Single mutations in a nanobody directed at a YARHG domain-containing protein

The target was a YARHG domain-containing protein from Methylobacterium, and the sequence used may represent just one domain of it. The binding site was mostly helical, with a short stretch of loop at one edge, and mixed nonpolar side chains with polar and charged ones, several of them acidic.

Target sequence: MAAAASIVLAGTLPALAQSCDELWYQRNLIYKEAGYCFKTANAIRSFGNAGCRFDNQADVPLSARDRAEVDSIRSMERSMRCAP

The binder was a nanobody (VHH) of 124 residues, which met the target through its three complementarity-determining loops, CDR1, CDR2 and CDR3.

Starting nanobody sequence: QVQLVESGGGLVQAGDSLRVSCAGSGFTGPIYKMGWFRQAPGKEREFVASILGLGFTKYADSVRGRFTISRDNAESMMYLQMNSLKPEDTAVYYCAAAERLRVSSNPQELYEYWGQGTQVTVSS

In silico complex, binder last:
Amino acid sequence: MAAAASIVLAGTLPALAQSCDELWYQRNLIYKEAGYCFKTANAIRSFGNAGCRFDNQADVPLSARDRAEVDSIRSMERSMRCAP
Amino acid sequence: QVQLVESGGGLVQAGDSLRVSCAGSGFTGPIYKMGWFRQAPGKEREFVASILGLGFTKYADSVRGRFTISRDNAESMMYLQMNSLKPEDTAVYYCAAAERLRVSSNPQELYEYWGQGTQVTVSS
């Protein structure tokens, strides 16, 4: 039930300006720009696969900055208990 | 040198529509996020709308349903269509942009670049 969001998270982190949906979009935008070929229907619908180059996420050539940003966003998604 | 230049502000009457524009230049990489903020006299700057990529939009509750943000990614142009304007929409409207994708509790901290603003005045 949603009680965990009101009880567990209320005292641990400041409220973010960004929702789970926004964080998901933000992370995948980095992958889209790096040439990832999305597999899920939601990602394909949101970003499309036109011009994509990498079928495996591990093969996507992220710069050090991109990797740090992805890691930061994923850490926050976990803290907010966003869907994987 | 990154520059953001707003245009299209002016004086209108309550109920009118107005479109403001933001032209960006000088970026060395992709511009992942753009947004509009506004500041009324004596008040703090507040979030109005944002667009992430070309498709993820977000609006302050006070403008949802009346304002529409859009973006031409190829030209680094962003627009805010403001319909059903009210006197409380009177403010300086600021364009903002980000090449970096940050996480913060303060929406202003998500943006690296800011324009000088355009005045929108809505008379009753």

Residues are numbered sequentially along each chain, with no antibody numbering scheme applied. All structures and binding outcomes were computed, and none was checked by experiment. In each trial a script made one mutation in the best design so far, termed the parent, and the variant was compared with that parent.

Trial 1. With isoleucine in place of Leu54 in CDR2, the variant's predicted affinity for the target decreased sharply. Leu54 had only grazed the target's Tyr25, yet the variant could not be placed on the target with confidence. So light a contact did not explain the loss. Isoleucine branches closer to the backbone than leucine does, and may have disturbed the shape of the loop.

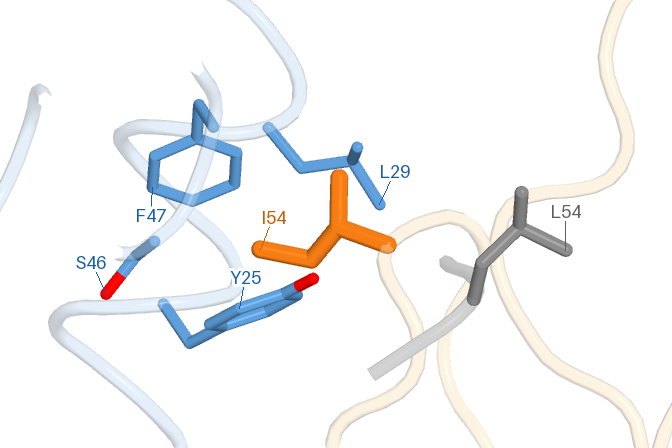
Isoleucine (orange) in place of Leu54 (gray), overlaid on the parent's pose near target residues Tyr25, Leu29, Ser46 and Phe47 (blue). Here and below, any dashes link polar atoms that lie close in one sampled model; the text follows the consensus of the predictions, so the two can differ.

Trial 2. The binder was altered by alanine in place of Val103 in CDR3, and its predicted grip on the target loosened. Val103 had rested against Ile73 and Met76, a nonpolar patch on a target helix. No reliable pose emerged for the variant. The lone methyl group of alanine was probably too small to cover this patch.

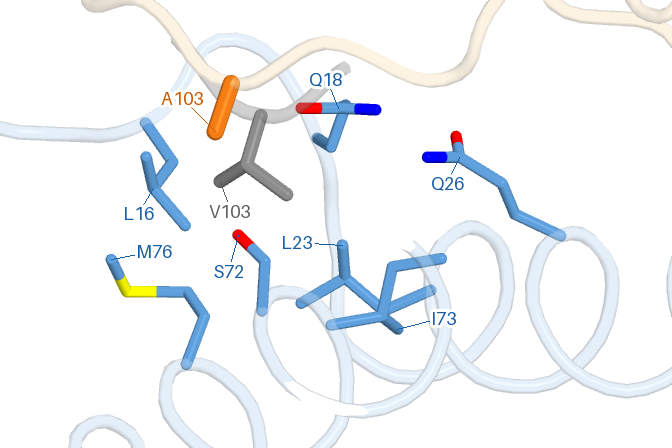
Alanine in place of Val103, overlaid on the parent's pose, with target residues including Ser72, Ile73 and Met76.

Trial 3. For leucine in place of Phe56 in CDR2, computed affinity was lower than the parent's. The phenylalanine ring had lain against the target's Asp21, Glu22 and Tyr25, whereas the variant's position on the target was uncertain. Since leucine is also hydrophobic, the result suggested that the breadth and flatness of the ring mattered here.

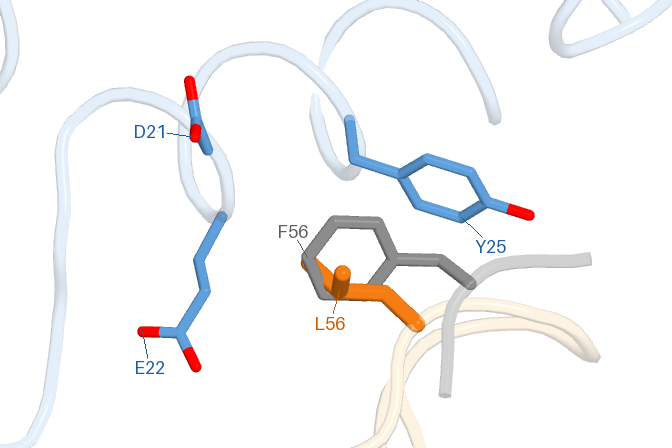
Leucine in place of Phe56, with target residues Asp21, Glu22 and Tyr25.

Trial 4. Introducing valine in place of Asn106 in CDR3 increased the binder's predicted affinity. Both side chains only brushed the target's Ala17, so the contacts did not account for the gain. Valine restricts the backbone more than asparagine and may have steadied the loop. This variant became the parent.

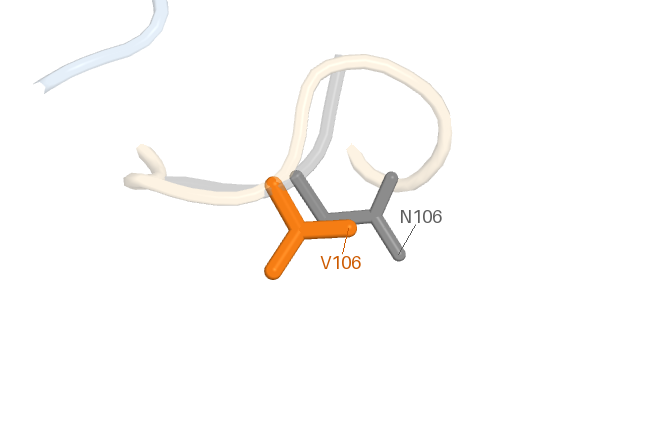
Valine in place of Asn106, with no target residue near enough to be drawn.

Trial 5. With glutamine in place of Pro107 in CDR3, modelled binding strength seemed far lower than the parent's. Pro107 had sat against Ala17 in the target's loop, and the variant yielded no dependable pose. Proline offers both a compact nonpolar surface and a constrained backbone, and a flexible, polar glutamine plausibly supplied neither.

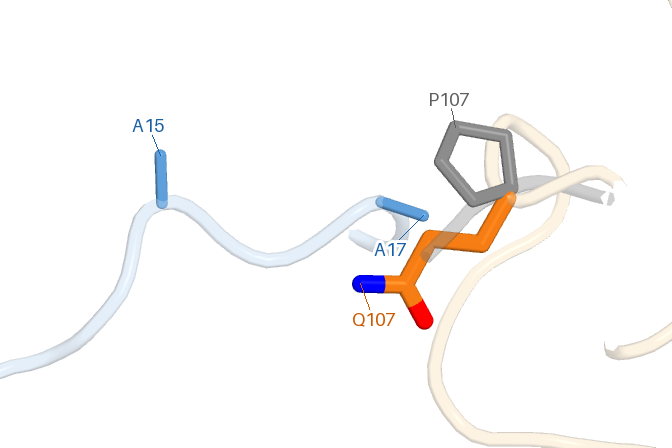
Glutamine in place of Pro107, overlaid on the parent's pose, with target residues Ala15 and Ala17.

Trial 6. With leucine in place of Pro30 in CDR1, the variant's predicted affinity decreased. Pro30 had scarcely reached the target's Glu33, while Leu30 lay against that residue and hydrogen-bonded to it through the binder's backbone. Elsewhere, the binder's Leu101 gained contact with Ile73, and its Leu110 with Ala17. However, its Tyr32 left Glu33, its Leu101 left Ile30, and its Arg102 lost a backbone hydrogen bond to Gln26. The local gain thus appeared to come at the cost of a poorer fit across the wider interface.

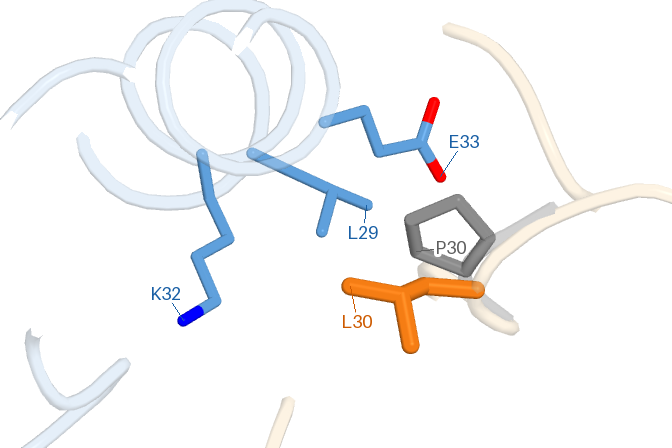
Leucine in place of Pro30, with the parent overlaid on the variant's pose, near target residues Leu29, Lys32 and Glu33.

Trial 7. The binder was altered by glycine in place of Leu101 in CDR3, which greatly loosened its predicted grip. Leu101 had been seated against the target's Gln26 and Ile30, and without it the complex could not be modelled with confidence. Removing the side chain probably left this helical surface uncovered and made the loop more flexible.

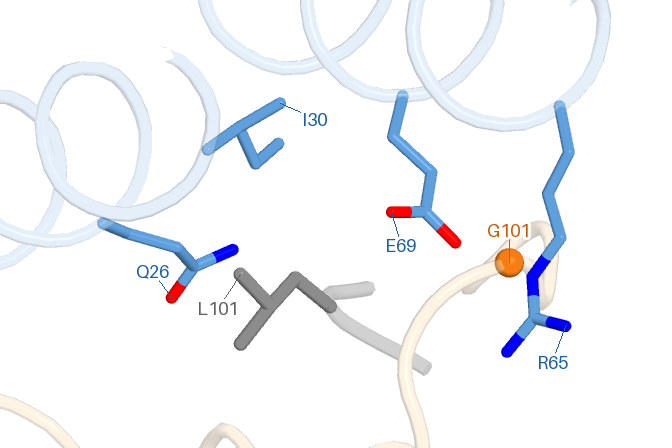
Glycine in place of Leu101, overlaid on the parent's pose, with target residues Gln26, Ile30, Arg65 and Glu69.

Trial 8. For proline in place of Glu99 in CDR3, computed affinity was much lower than the parent's. Glu99 had made no persistent contact with the target, so the variant's lack of a reliable pose could not be traced to a lost interaction. Proline restricts backbone angles and has no amide hydrogen to donate. It may have distorted the loop just ahead of the binder's Arg100 to Ser104, all of which met the target.

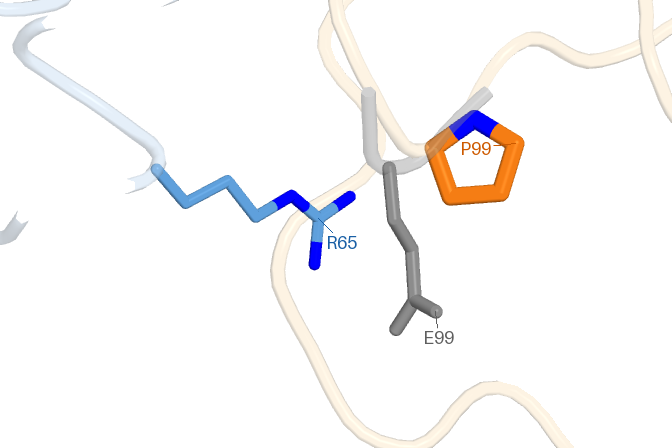
Proline in place of Glu99, with target residue Arg65.

Trial 9. Introducing tyrosine in place of Lys58 in CDR2 markedly decreased predicted affinity. Lys58 had formed a salt bridge with the target's Glu22 and a hydrogen bond to the backbone of its Ala17. The variant had no well-defined position on the target. Tyrosine can donate a hydrogen bond but has no positive charge, which pointed to the pairing with Glu22 as a likely anchor.

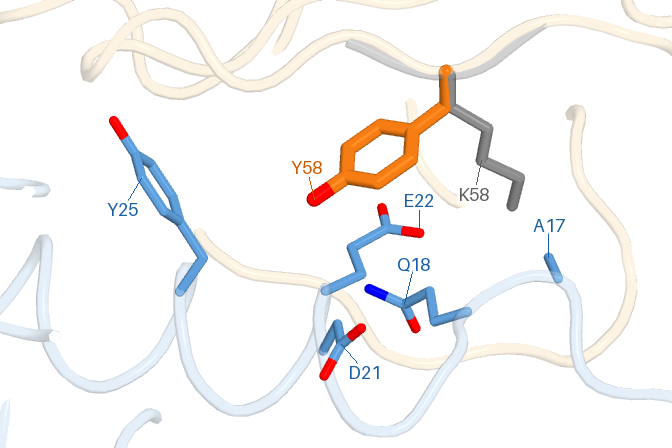
Tyrosine in place of Lys58, overlaid on the parent's pose, with target residues including Ala17, Asp21 and Glu22.

Trial 10. With lysine in place of Leu101 in CDR3, modelled binding strength seemed far below the parent's. The leucine had covered the target's Gln26 and Ile30, and no trustworthy pose was obtained with lysine. Although the target's Glu69 lay nearby, a charged, flexible side chain was presumably a poor substitute for nonpolar packing beside Ile30.

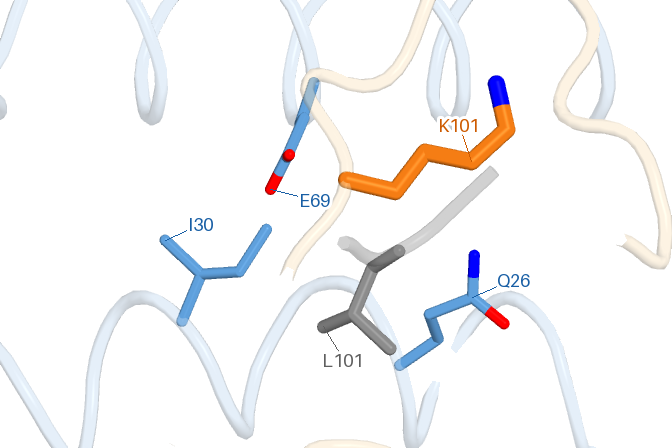
Lysine in place of Leu101, overlaid on the parent's pose, with target residues Gln26, Ile30 and Glu69.

Trial 11. With valine in place of Leu101 in CDR3, the variant's predicted affinity decreased steeply. Its pose was again uncertain, even though valine preserved the hydrophobic character. Being shorter and branched next to the backbone, valine may have failed to reach the target's Gln26 and Ile30 as leucine had. Together with the glycine and lysine results, this implied a need for both reach and nonpolar character.

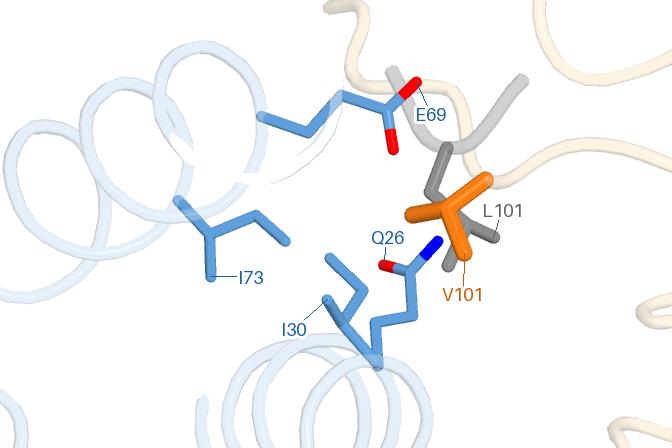
Valine in place of Leu101, with target residues Gln26, Ile30, Glu69 and Ile73.

Trial 12. The binder was altered by valine in place of Ser104 in CDR3, and its predicted grip loosened considerably. The backbone of Ser104 had hydrogen-bonded to the target's Gln18, and the variant could not be positioned reliably. Valine has the same backbone groups, so the effect was probably indirect, with the bulkier side chain crowding this close approach or bending the loop away.

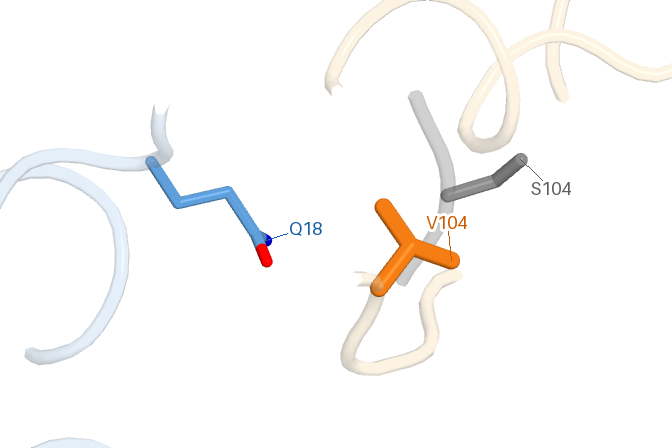
Valine in place of Ser104, with target residue Gln18.

Trial 13. For lysine in place of Tyr32 in CDR1, computed affinity was higher than the parent's. The tyrosine had leaned on the target's Leu29 and Glu33. Lysine gave up Leu29 but stayed against Glu33, and formed salt bridges with both Glu33 and Asp66. A positive charge appeared to suit this acidic part of the site better than an aromatic ring. The variant, which also carried Val106, became the parent.

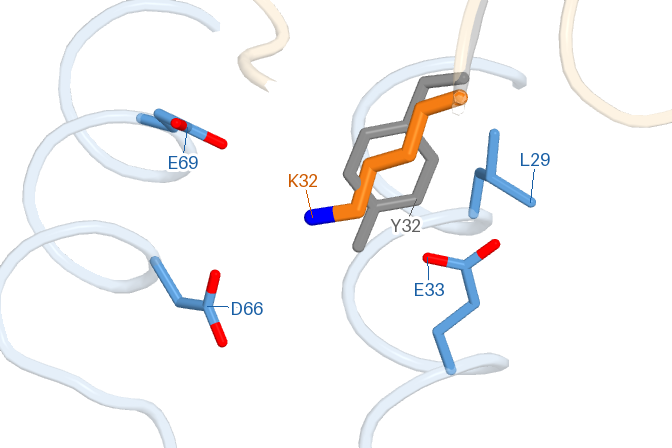
Lysine in place of Tyr32, with target residues Leu29, Glu33, Asp66 and Glu69.

Trial 14. Introducing phenylalanine in place of Leu101 in CDR3 decreased predicted affinity. In this parent, Leu101 contacted the target's Gln26, Leu29 and Ile30 and made a backbone hydrogen bond to Glu69, all of which phenylalanine retained. However, the binder's Lys32 no longer lay against Glu33, and its Arg102 lost the backbone hydrogen bond to Gln26. The ring seemed to meet the need for nonpolar reach while displacing other parts of the interface. The loss was milder than those with glycine, lysine and valine, although those had been tested in an earlier parent.

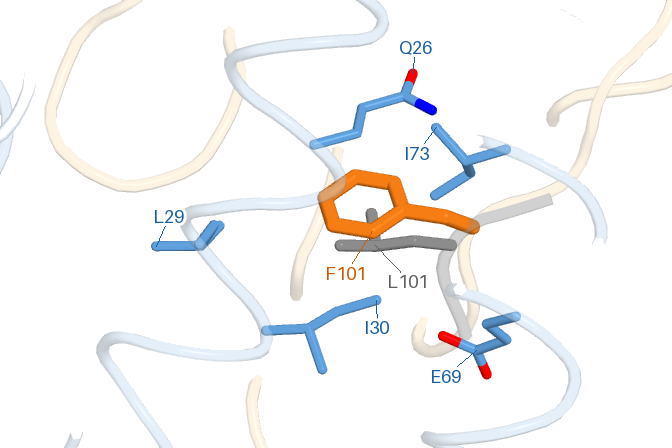
Phenylalanine in place of Leu101, with target residues including Gln26, Leu29, Ile30 and Glu69.

Trial 15. With phenylalanine in place of Leu52 in CDR2, modelled binding strength seemed lower than the parent's. Leu52 had contacted the target's Glu22 and Tyr25, and the ring extended this to Gln26 and Leu29. The binder's Leu54 also gained a backbone hydrogen bond to Tyr25 and contact with Phe47. Its Leu101, however, lost both the contact with Ile30 and the hydrogen bond to Glu69. The added bulk may have improved the fit of CDR2 at the expense of CDR3.

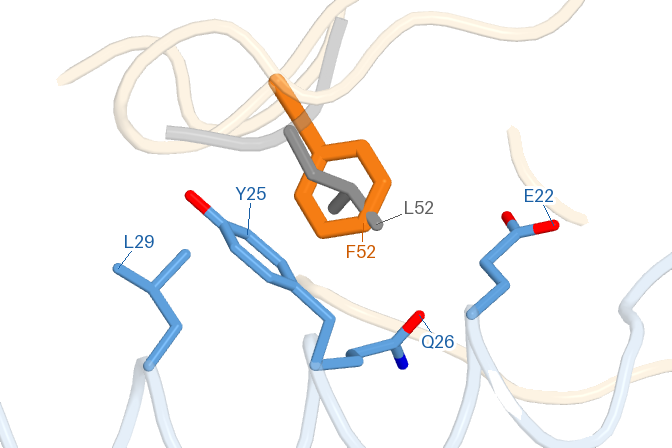
Phenylalanine in place of Leu52, with target residues Glu22, Tyr25, Gln26 and Leu29.

Trial 16. With asparagine in place of Leu52 in CDR2, the variant's predicted affinity decreased sharply. Asparagine kept the contact with the target's Tyr25 but lost Glu22. The binder's Phe56 also left Glu22, its Lys58 lost the salt bridge to that residue, and its Lys32 no longer lay against Glu33. New contacts, of Leu54 with the target's Tyr25 and Ser46 and of Leu101 with Tyr25, did not compensate. Although close to leucine in shape, the polar side chain apparently could not hold CDR2 in place over Glu22.

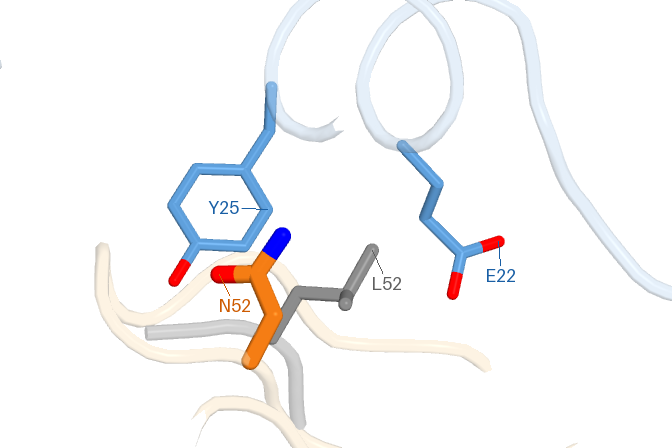
Asparagine in place of Leu52, with the parent overlaid on the variant's pose, near target residues Glu22 and Tyr25.

Trial 17. The binder was altered by isoleucine in place of Leu52 in CDR2, and its predicted grip tightened. Isoleucine kept the contacts with the target's Glu22 and Tyr25 and added Gln26, to which the binder's Lys33 now formed a hydrogen bond. As with phenylalanine, the binder's Leu54 gained a backbone hydrogen bond to Tyr25 and contact with Phe47, and its Leu101 lost the bond to Glu69, so those changes alone could not explain the outcome. Here, though, Leu101 stayed on Ile30. A nonpolar side chain of leucine's size but different branching seemed to improve the fit with less disturbance to CDR3. This variant became the parent.

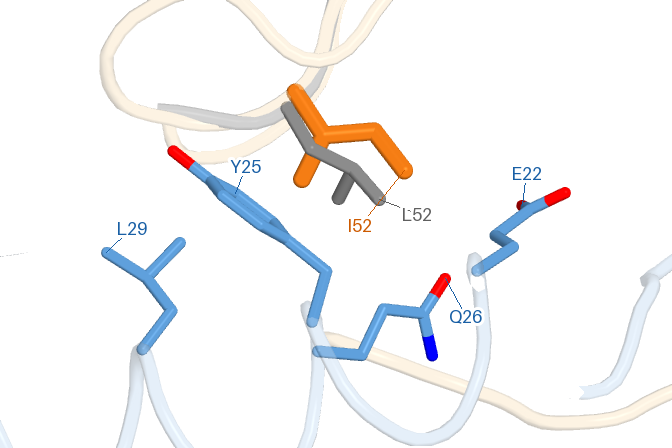
Isoleucine in place of Leu52, with target residues Glu22, Tyr25, Gln26 and Leu29.

Trial 18. For phenylalanine in place of Tyr111 in CDR3, computed affinity was similar to the parent's. Neither residue made lasting contact with the target, and the hydroxyl group appeared dispensable. The binder's Pro107 lost its contact with Ala17 at no evident cost, hinting that its importance in trial 5 lay more in shaping the loop. The mutation was not carried forward.

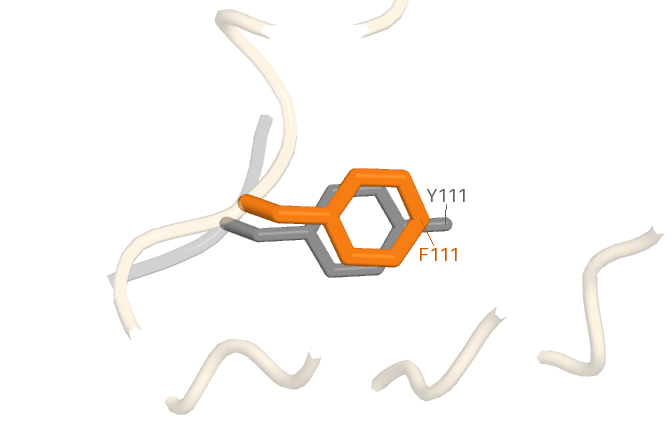
Phenylalanine in place of Tyr111, with no target residue near enough to be drawn.

The best design overall was that of trial 17, with lysine in place of Tyr32, isoleucine in place of Leu52 and valine in place of Asn106. It was predicted to bind far better than the starting nanobody, and its interface was modelled with confidence. In that model the binder's Lys32 remained paired with Glu33, though no longer with Asp66.

Final nanobody sequence: QVQLVESGGGLVQAGDSLRVSCAGSGFTGPIKKMGWFRQAPGKEREFVASIIGLGFTKYADSVRGRFTISRDNAESMMYLQMNSLKPEDTAVYYCAAAERLRVSSVPQELYEYWGQGTQVTVSS

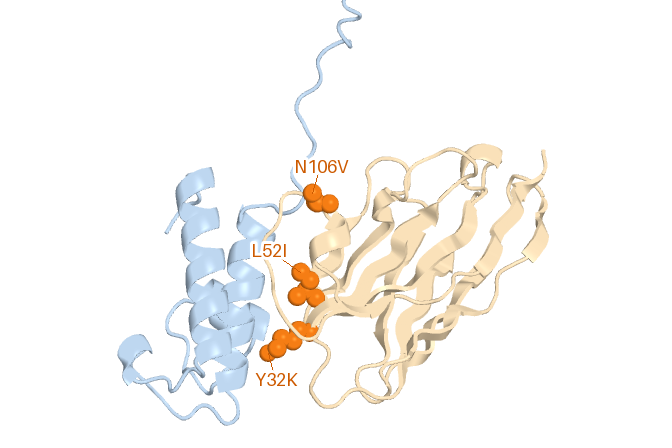
The final complex, with the target in pale blue, the binder in pale orange and the side chains that differ from the start as orange spheres.

Overall, the predictions favored a binder that combined positive charges facing the target's acidic residues with closely sized nonpolar side chains on its helices. Lysine was preferred to tyrosine at binder positions 32 and 58, opposite the target's Glu33 and Glu22 respectively, and the binder's Lys33, which was not varied, also paired with Glu22. The favored nonpolar residues were isoleucine at position 52 against the target's Glu22, Tyr25 and Gln26, phenylalanine at 56 over Asp21, Glu22 and Tyr25, leucine at 101 on Gln26, Leu29 and Ile30, and valine at 103 on Ser72, Ile73 and Met76. The backbone of CDR3 supplied hydrogen bonds, from Arg102 to the target's Gln18 and Gln26 and from Ser104 to Gln18.

The predictions also favored keeping the binder's Pro30, Leu54, Glu99, Ser104 and Pro107 over the one alternative tried at each, and adopting Val106, possibly for reasons of loop shape. They disfavored smaller side chains at positions 56, 101 and 103, a polar residue at 52, a charge at 101, and phenylalanine at either 52 or 101. New contacts at a mutated position were not enough to raise predicted affinity when the fit suffered elsewhere, particularly when Leu101 was drawn away from the target's Ile30.